# Reading a minibinder interface on a Cupriavidus surface antigen domain protein

The binder covered a surface built around an exposed beta strand, where arginine and lysine side chains lay among tryptophans, with loops on the flanks. That surface belonged to the target, a surface antigen domain-containing protein from Cupriavidus. All structures and binding effects here were computed, and none was measured.

Target sequence: MRQIRSRHARVALLVLVMATAPAHAYFDYFLNGTVIGTLRKDEVPQYIHLYKDALANVPDGGTVPVQFPAVDRRPAITGTLTLERSRMEQGHKCRRVRSDLAQAGRKERWAGWFCQTPDGDWKRQTAKR

Starting binder, 63 residues: EEITEESAKEFLKANFKGKKPKAPSFISEGANIFVEQDDDGIIYLYIEKDGKTYAFKFDEKDL

Predicted starting complex, target first:
Amino acid sequence: MRQIRSRHARVALLVLVMATAPAHAYFDYFLNGTVIGTLRKDEVPQYIHLYKDALANVPDGGTVPVQFPAVDRRPAITGTLTLERSRMEQGHKCRRVRSDLAQAGRKERWAGWFCQTPDGDWKRQTAKR
Amino acid sequence: EEITEESAKEFLKANFKGKKPKAPSFISEGANIFVEQDDDGIIYLYIEKDGKTYAFKFDEKDL
Repeated sequence: MRQIRSRHARVALLVLVMATAPAHAYFDYFLNGTVIGTLRKDEVPQYIHLYKDALANVPDGGTVPVQFPAVDRRPAITGTLTLERSRMEQGHKCRRVRSDLAQAGRKERWAGWFCQTPDGDWKRQTAKR
Repeated sequence: EEITEESAKEFLKANFKGKKPKAPSFISEGANIFVEQDDDGIIYLYIEKDGKTYAFKFDEKDL
């Protein structure tokens, strides 16, 4: 009977009690028709960890492989993450990262900027206004 | 599903701006998708499908 209490913790993280909720990173949405959207539930945290570890540790110009083997009817996902550039913004480190993915003959790329938050996490940089 | 400025915008909204009703499903088998955001927040979306290339450009603040 404790599953509801774990949801309360997640709701608190989403509702503002936490220092920051993950705000609208493209990893929060798994859409039909994208390679990222075909990740299994247990593969999602693996990809997020790979992505955030790369942001934290891989030097500019460096790459890391992405590989998720085929499972059931989901074709294999392969590709790379490339750390392209770094800059400082208002005392926060920001990095441009590119994922180049392939699945069953189709290709998918996402490239954009992520900035490190005060708690050491990484969030997608949103447009300035 | 048809690849238009409107469906491309809805795809980007779903991926960049959070909860929207649903993304268009025009991205199906055979489509290649390339999304790049530049330093000023401009998003370039390129779609290759059926031997054709579609190119769209949006300012993220307008999504």

In the starting model, the binder's first strand paired with the target's Lys107 to Ala111, its helix leaned on target Trp110, and its acidic side chains met target arginines. Each mutant carried substitutions in the incumbent, the best binder up to that point, and was compared with it.

## 1. Position 18

The first mutant had glutamate in place of Gly18, a loop residue that grazed target Tyr29. The model expected binding to fall sharply and could not place the binder with confidence. Glycine tolerates backbone angles that other residues resist, so the loop may have needed that freedom.

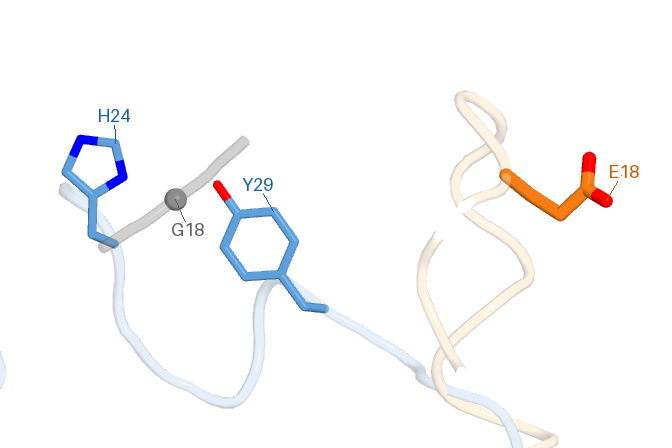
Glutamate in place of Gly18, overlaid on the earlier pose near target His24 and Tyr29, with the old side chain gray, the new one orange and target residues blue. Throughout, dashed lines are the polar contacts of just the one model drawn; the text goes by what most predictions agree on, which may be fewer bonds.

## 2. Positions 11, 36 and 39

Histidine went in place of Phe11, tryptophan in place of Glu36 and isoleucine in place of Asp39. Phe11 had rested on target Thr34 and Trp110, Glu36 had paired with target Arg109, and Asp39 with target Arg85 and Arg87.

With these substitutions, predicted binding was much looser, and no reliable pose emerged. Removing acids from a basic surface while making a hydrophobic contact polar could explain it, though no single change could be blamed.

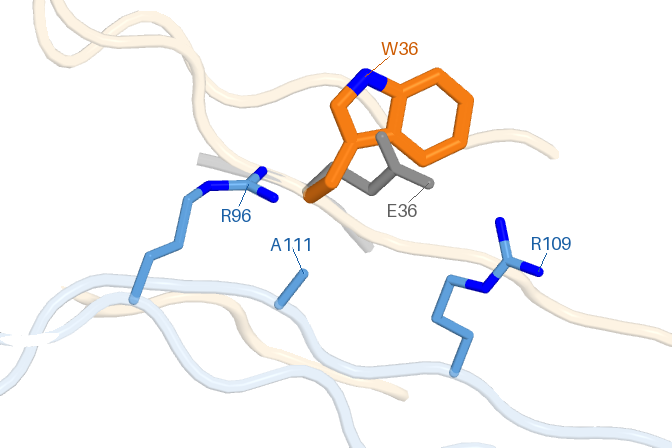
Tryptophan in place of Glu36, overlaid on the earlier pose beside target Arg96, Arg109 and Ala111.

## 3. Position 16

This mutant had leucine in place of Phe16, a helix residue that lay against target Trp110 and Arg124 and hydrogen-bonded to that arginine through its backbone. It was predicted to associate more readily and became the incumbent.

Leucine kept those contacts. Binder Gln37 gained a hydrogen bond to the backbone of target Gln125, while binder Glu60 lost one to target Ala127. The smaller hydrophobic side chain may have let the binder settle more comfortably.

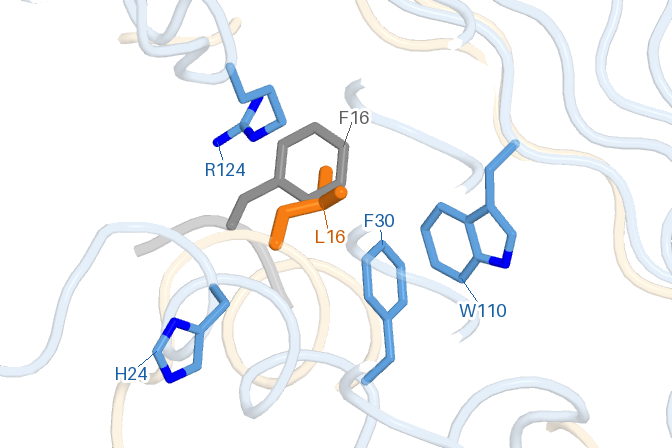
Leucine in place of Phe16, with target His24, Phe30, Trp110 and Arg124.

## 4. Position 26

Serine went in place of Phe26, a loop residue without lasting target contact. The model expected binding to hold, and the incumbent stayed. Serine made no contact either, suggesting that the ring contributed little to the interface.

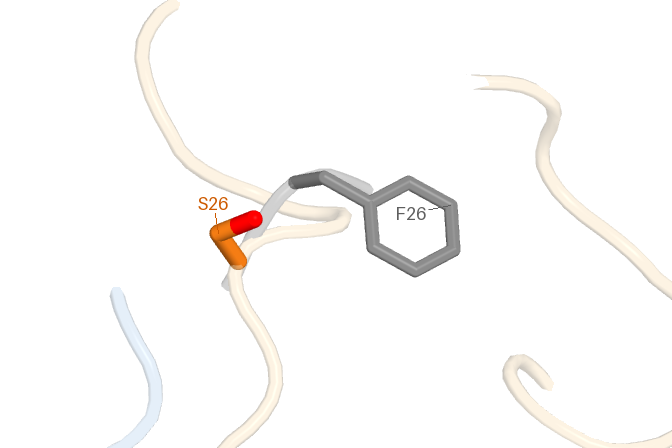
Serine in place of Phe26, with no target residue near enough to draw.

## 5. Positions 16, 17, 35 and 36

The substitutions were serine in place of Leu16, alanine in place of Lys17, threonine in place of Val35 and arginine in place of Glu36. Leu16 and Val35 had touched target Trp110, Lys17 had sat near the like charge of target Arg124, and Glu36 had paired with target Arg109.

The mutant was computed to bind far more loosely, in a different pose. Ser16 and Thr35 no longer touched the tryptophan, and Arg36 lay against target Glu108. Lost hydrophobic cover and the charge reversal were both plausible causes.

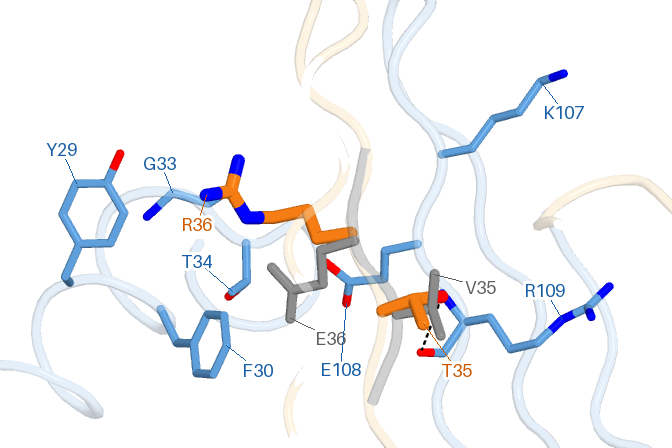
Arginine in place of Glu36 and threonine in place of Val35, with the old binder overlaid on the new pose near target Gly33, Glu108 and Arg109.

## 6. Positions 22, 32 and 60

Phenylalanine went in place of Lys22, serine in place of Asn32 and aspartate in place of Glu60. Lys22 had no steady contact, Asn32 had hydrogen-bonded to target Lys107, and Glu60 had formed a salt bridge with target Arg124.

Predicted association was much weaker. Ser32 and Asp60 preserved those bonds, but Phe22 reached target Ile36, Tyr47 and Ile48, the pose shifted, and binder Leu16 left target Trp110. The new ring may have drawn the binder out of position, though it was not tested alone.

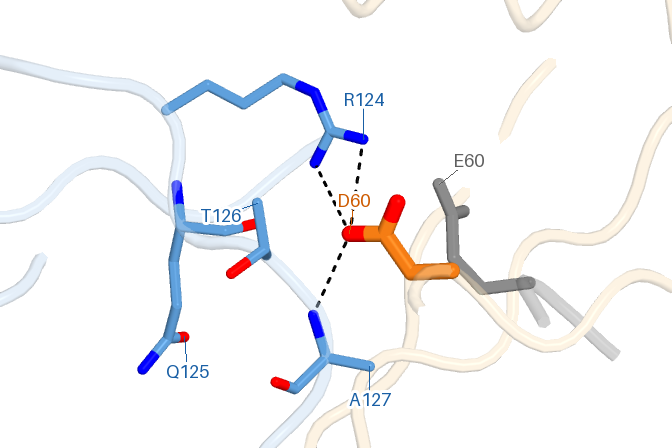
Aspartate in place of Glu60, beside target Arg124, Thr126 and Ala127.

## 7. Positions 15, 16, 31 and 35

This mutant had tryptophan in place of Asn15, alanine in place of Leu16, serine in place of Ala31 and glycine in place of Val35. Ala31 had skimmed target Arg106 and Lys107, while the others had all touched target Trp110.

The model expected a steep fall in binding. Trp15 lay on target Arg124, Ala16 lost steady contact, and Gly35 kept only its backbone bonds. Strand pairing apparently could not make up for uncovering the target's tryptophan.

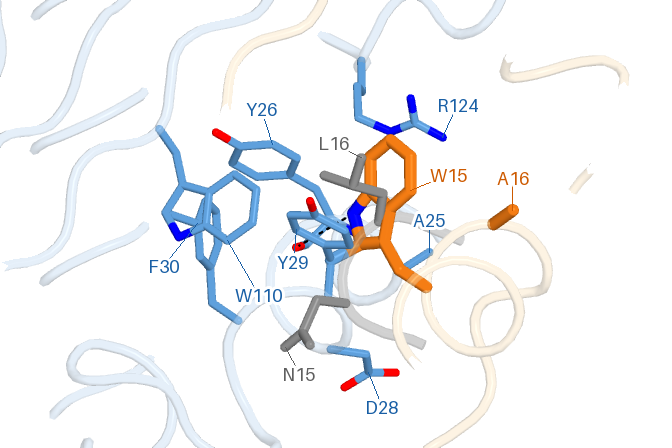
Tryptophan in place of Asn15 and alanine in place of Leu16, with target Phe30, Trp110 and Arg124.

## 8. Positions 12, 14, 16 and 23

Here histidine went in place of Leu12, asparagine in place of Ala14, valine in place of Leu16 and glycine in place of Ala23. Only Leu16 had made substantial contact, with target Trp110 and Arg124.

Predicted binding was far looser, with no dependable pose to inspect. Histidine, asparagine and valine all favor helices less than the residues they replaced, so the helix itself may have suffered.

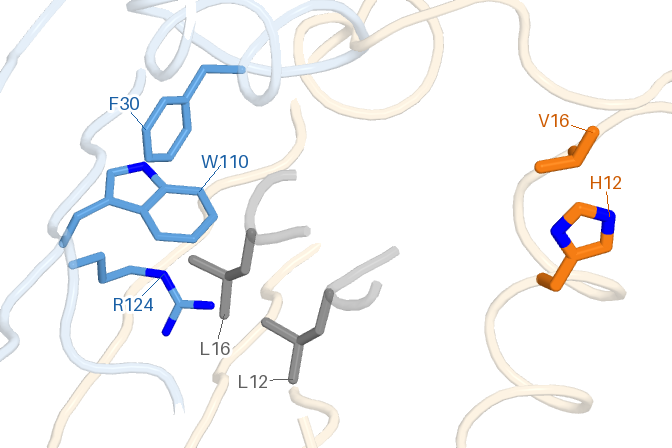
Valine in place of Leu16 and histidine in place of Leu12, overlaid on the earlier pose near target Phe30, Trp110 and Arg124.

## 9. Positions 26, 46 and 55

Serine in place of Phe26 returned, with lysine in place of Tyr46 and serine in place of Ala55. None of the old residues had steadily touched the target. The mutant was predicted to associate more readily, and all three substitutions were carried forward.

The new residues made no steady contact either, although binder Phe11 gained packing on target Trp110 and binder Pro21 on target Leu31. The effect was presumably indirect, and the contacts did not reveal its source.

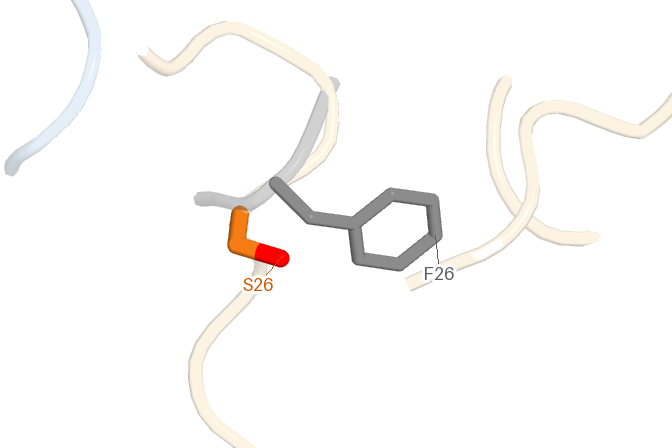
Serine in place of Phe26, with no target residue within drawing range.

## 10. Positions 14, 35, 37 and 60

The substitutions were leucine in place of Ala14, tyrosine in place of Val35, methionine in place of Gln37 and histidine in place of Glu60. On the target, Ala14 had touched Leu31, Val35 had touched Trp110, Gln37 had hydrogen-bonded to the backbone of Trp113 and Gln125, and Glu60 had paired with Arg124.

The model expected binding to drop heavily. Strand pairing survived, but Met37 lacked the side-chain hydrogen bonds and His60 the salt bridge. Binder Leu16 also lost target Trp110, perhaps crowded out by Tyr35.

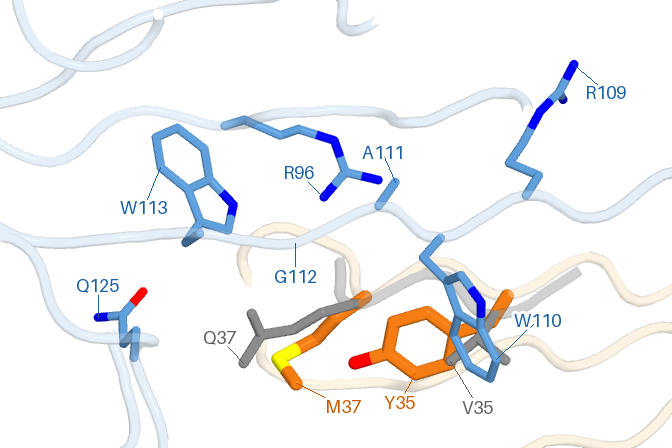
Methionine in place of Gln37 and tyrosine in place of Val35, with target Trp110, Ala111, Trp113 and Gln125.

## 11. Position 11

Arginine went in place of Phe11, which had nestled against target Thr34 and Trp110. This lone substitution made predicted binding much looser. The pose shifted, Arg11 merely brushed target Tyr29, and binder Asn15 came off the tryptophan. A charged side chain probably could not fill the ring's hydrophobic seat.

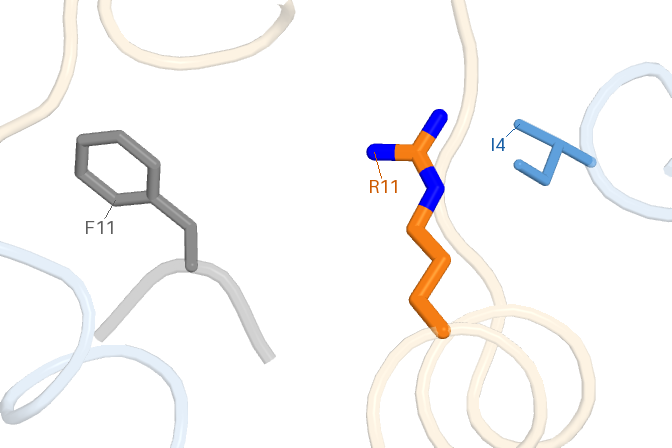
Arginine in place of Phe11, with the old binder overlaid on the new pose and target Ile4 drawn.

## 12. Positions 15, 16 and 39

This mutant had alanine in place of Asn15, methionine in place of Leu16 and asparagine in place of Asp39. The helix pair had touched target Trp110, with Asn15 also reaching target Phe30 and Leu31. Asp39 had engaged target Arg85, Arg87 and Trp113.

It was predicted to associate less readily. Ala15 and Met16 still touched the target's Trp110, but Asn39 retained only a hydrogen bond to target Arg87. The missing charge was a likely, though unisolated, cause.

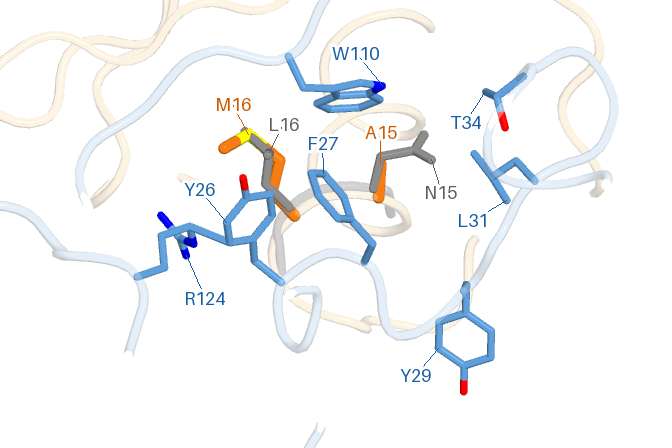
Alanine in place of Asn15 and methionine in place of Leu16, near target Leu31, Trp110 and Arg124.

## 13. Positions 21, 36, 40 and 60

Leucine went in place of Pro21, asparagine in place of Asp40, and aspartate in place of both Glu36 and Glu60. On the target, Pro21 had touched Leu31, Asp40 had grazed Ala127, Glu36 had bridged Arg96 and Arg109, and Glu60 had paired with Arg124.

The model expected little change in binding, and the incumbent stayed. Leu21 and Asn40 made no steady contact, but Asp36 still paired with target Arg96 and Asp60 with target Arg124. Charge seemed to matter more than reach.

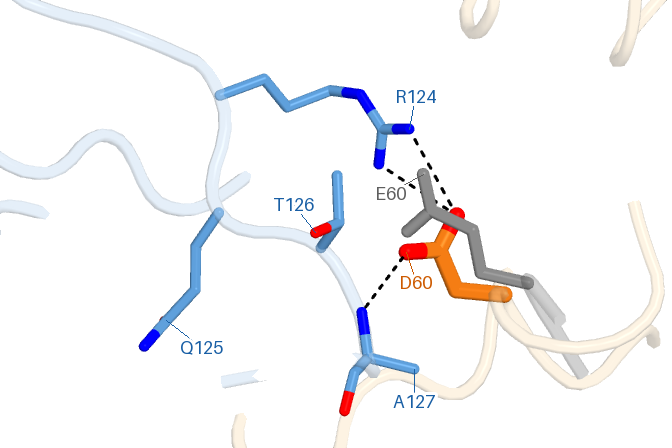
Aspartate in place of Glu60, with target Arg124, Gln125, Thr126 and Ala127.

## 14. Position 14

Isoleucine went in place of Ala14, which had rested on target Leu31. Predicted binding was about as before, so the substitution was not kept. Ile14 only skimmed target Tyr26, Phe30 and Leu31, suggesting that extra bulk found no pocket there.

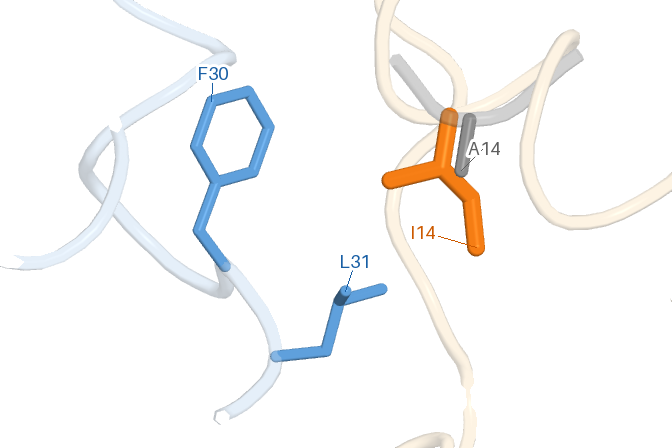
Isoleucine in place of Ala14, beside target Phe30 and Leu31.

## 15. Position 34

This mutant had aspartate in place of Phe34, a strand residue lying against target Arg109. It was predicted to associate far less readily. Asp34 still touched the arginine but formed no salt bridge, and binder Asn32 lost its packing on target Lys107. Aspartate is a poor strand former and offers no flat face for arginine to rest on, and either could have mattered.

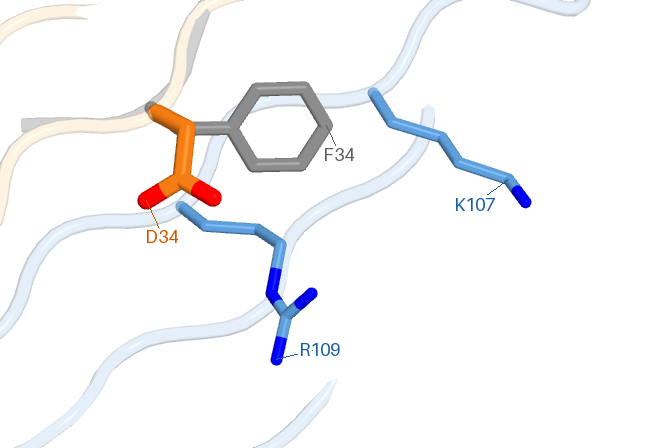
Aspartate in place of Phe34, with target Lys107 and Arg109.

## 16. Position 29

Lysine went in place of Glu29, a loop residue in glancing contact with target Gly33. The model expected binding to stay roughly level, and the incumbent remained. Lys29 touched just as lightly, so charge probably counted for little at this edge.

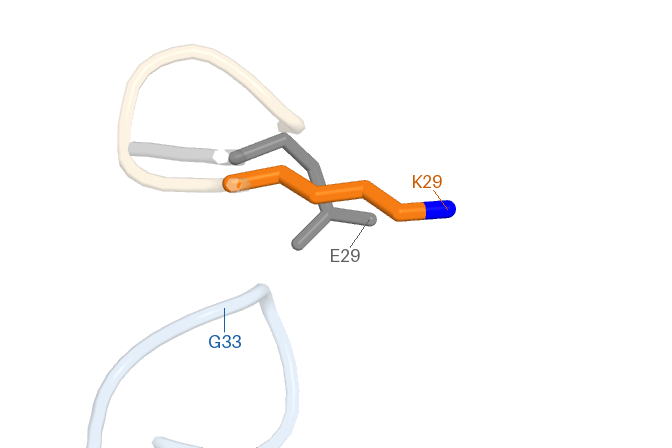
Lysine in place of Glu29, near target Gly33.

## 17. Position 44

Threonine went in place of Tyr44, a second-strand residue with no steady target contact. The mutant was computed to bind much as before and was not adopted. Thr44 also stayed clear of the target, and threonine's liking for strands may have eased the swap.

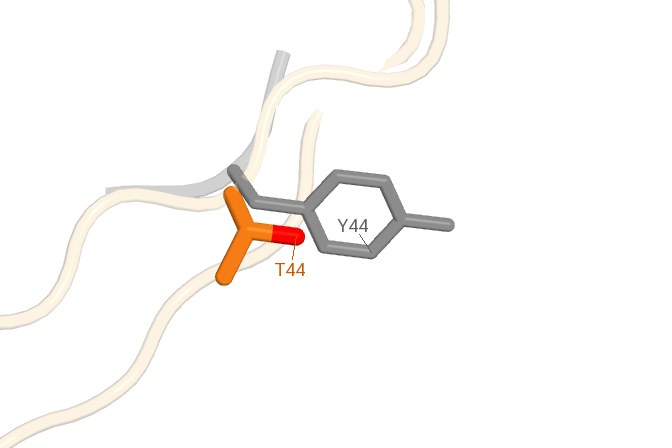
Threonine in place of Tyr44, with no target residue close enough to show.

## 18. Positions 13, 15, 28 and 44

The substitutions were arginine in place of Lys13, alanine in place of Asn15, isoleucine in place of Ser28 and threonine in place of Tyr44. Lys13 and Tyr44 had no steady contact. On the target, Asn15 had touched Phe30, Leu31 and Trp110, and Ser28 had hydrogen-bonded to Gly33 and, through its backbone, to Arg106.

The mutant was predicted to associate more readily and became the incumbent. Ala15 stayed on target Trp110, while Ile28 kept the backbone bond and packed against target Gly33 and Thr34. That added packing and alanine's preference for helices may have helped, but neither was isolated.

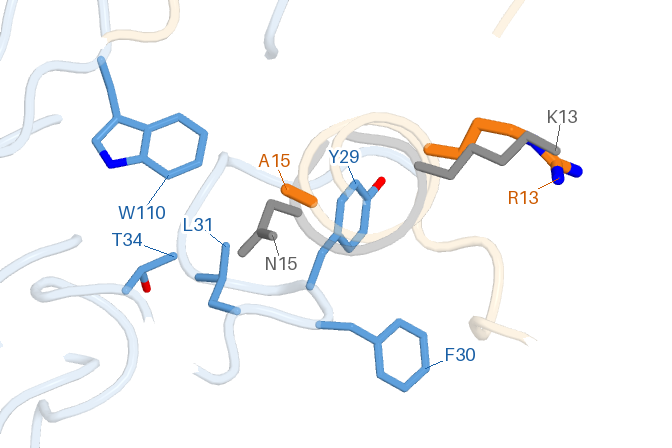
Alanine in place of Asn15 and arginine in place of Lys13, near target Phe30, Leu31 and Trp110.

## The final design and what the target favored

Mutant 18 was the best overall, with a confidently modelled interface and much stronger predicted binding than the starting design. It carried Arg13, Ala15, Leu16, Ser26, Ile28, Thr44, Lys46 and Ser55.

Final binder: EEITEESAKEFLRAALKGKKPKAPSSIIEGANIFVEQDDDGIITLKIEKDGKTYSFKFDEKDL

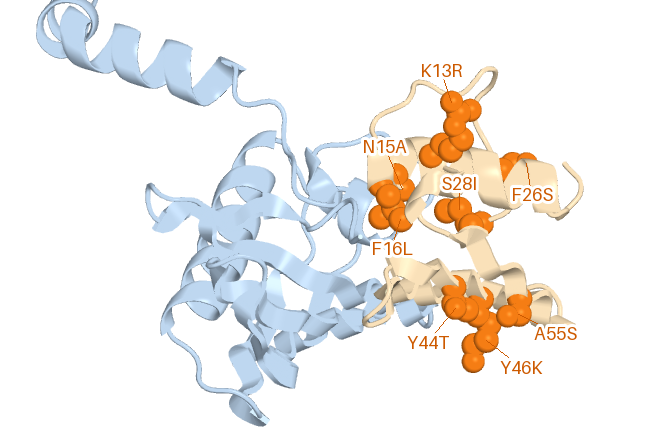
The whole final complex, with the target pale blue, the binder pale orange and side chains that differed from the start as orange spheres.

The predictions favored a binder strand, residues 32 to 37, paired with the target's Lys107 to Ala111, with Phe34 against target Arg109 and Gln37 hydrogen-bonding to the target backbone. They also favored hydrophobic cover for target Trp110 from binder Phe11, Ala15, Leu16 and Val35, with leucine preferred to phenylalanine at 16. Binder Ile28 extended the packing to target Gly33 and Thr34.

Around that core, the better designs had acids at binder positions 36, 39 and 60, facing target Arg96 and Arg109, Arg85, and Arg124 respectively. Aspartate appeared to serve at 36 and 60, though the evidence on these acids came from combined substitutions.

The clearest things to avoid, each predicted to be very costly alone, were arginine at binder position 11, glutamate at 18 and aspartate at 34. Even on this basic surface, the predictions favored keeping a well-placed aromatic ring over trading it for an acid.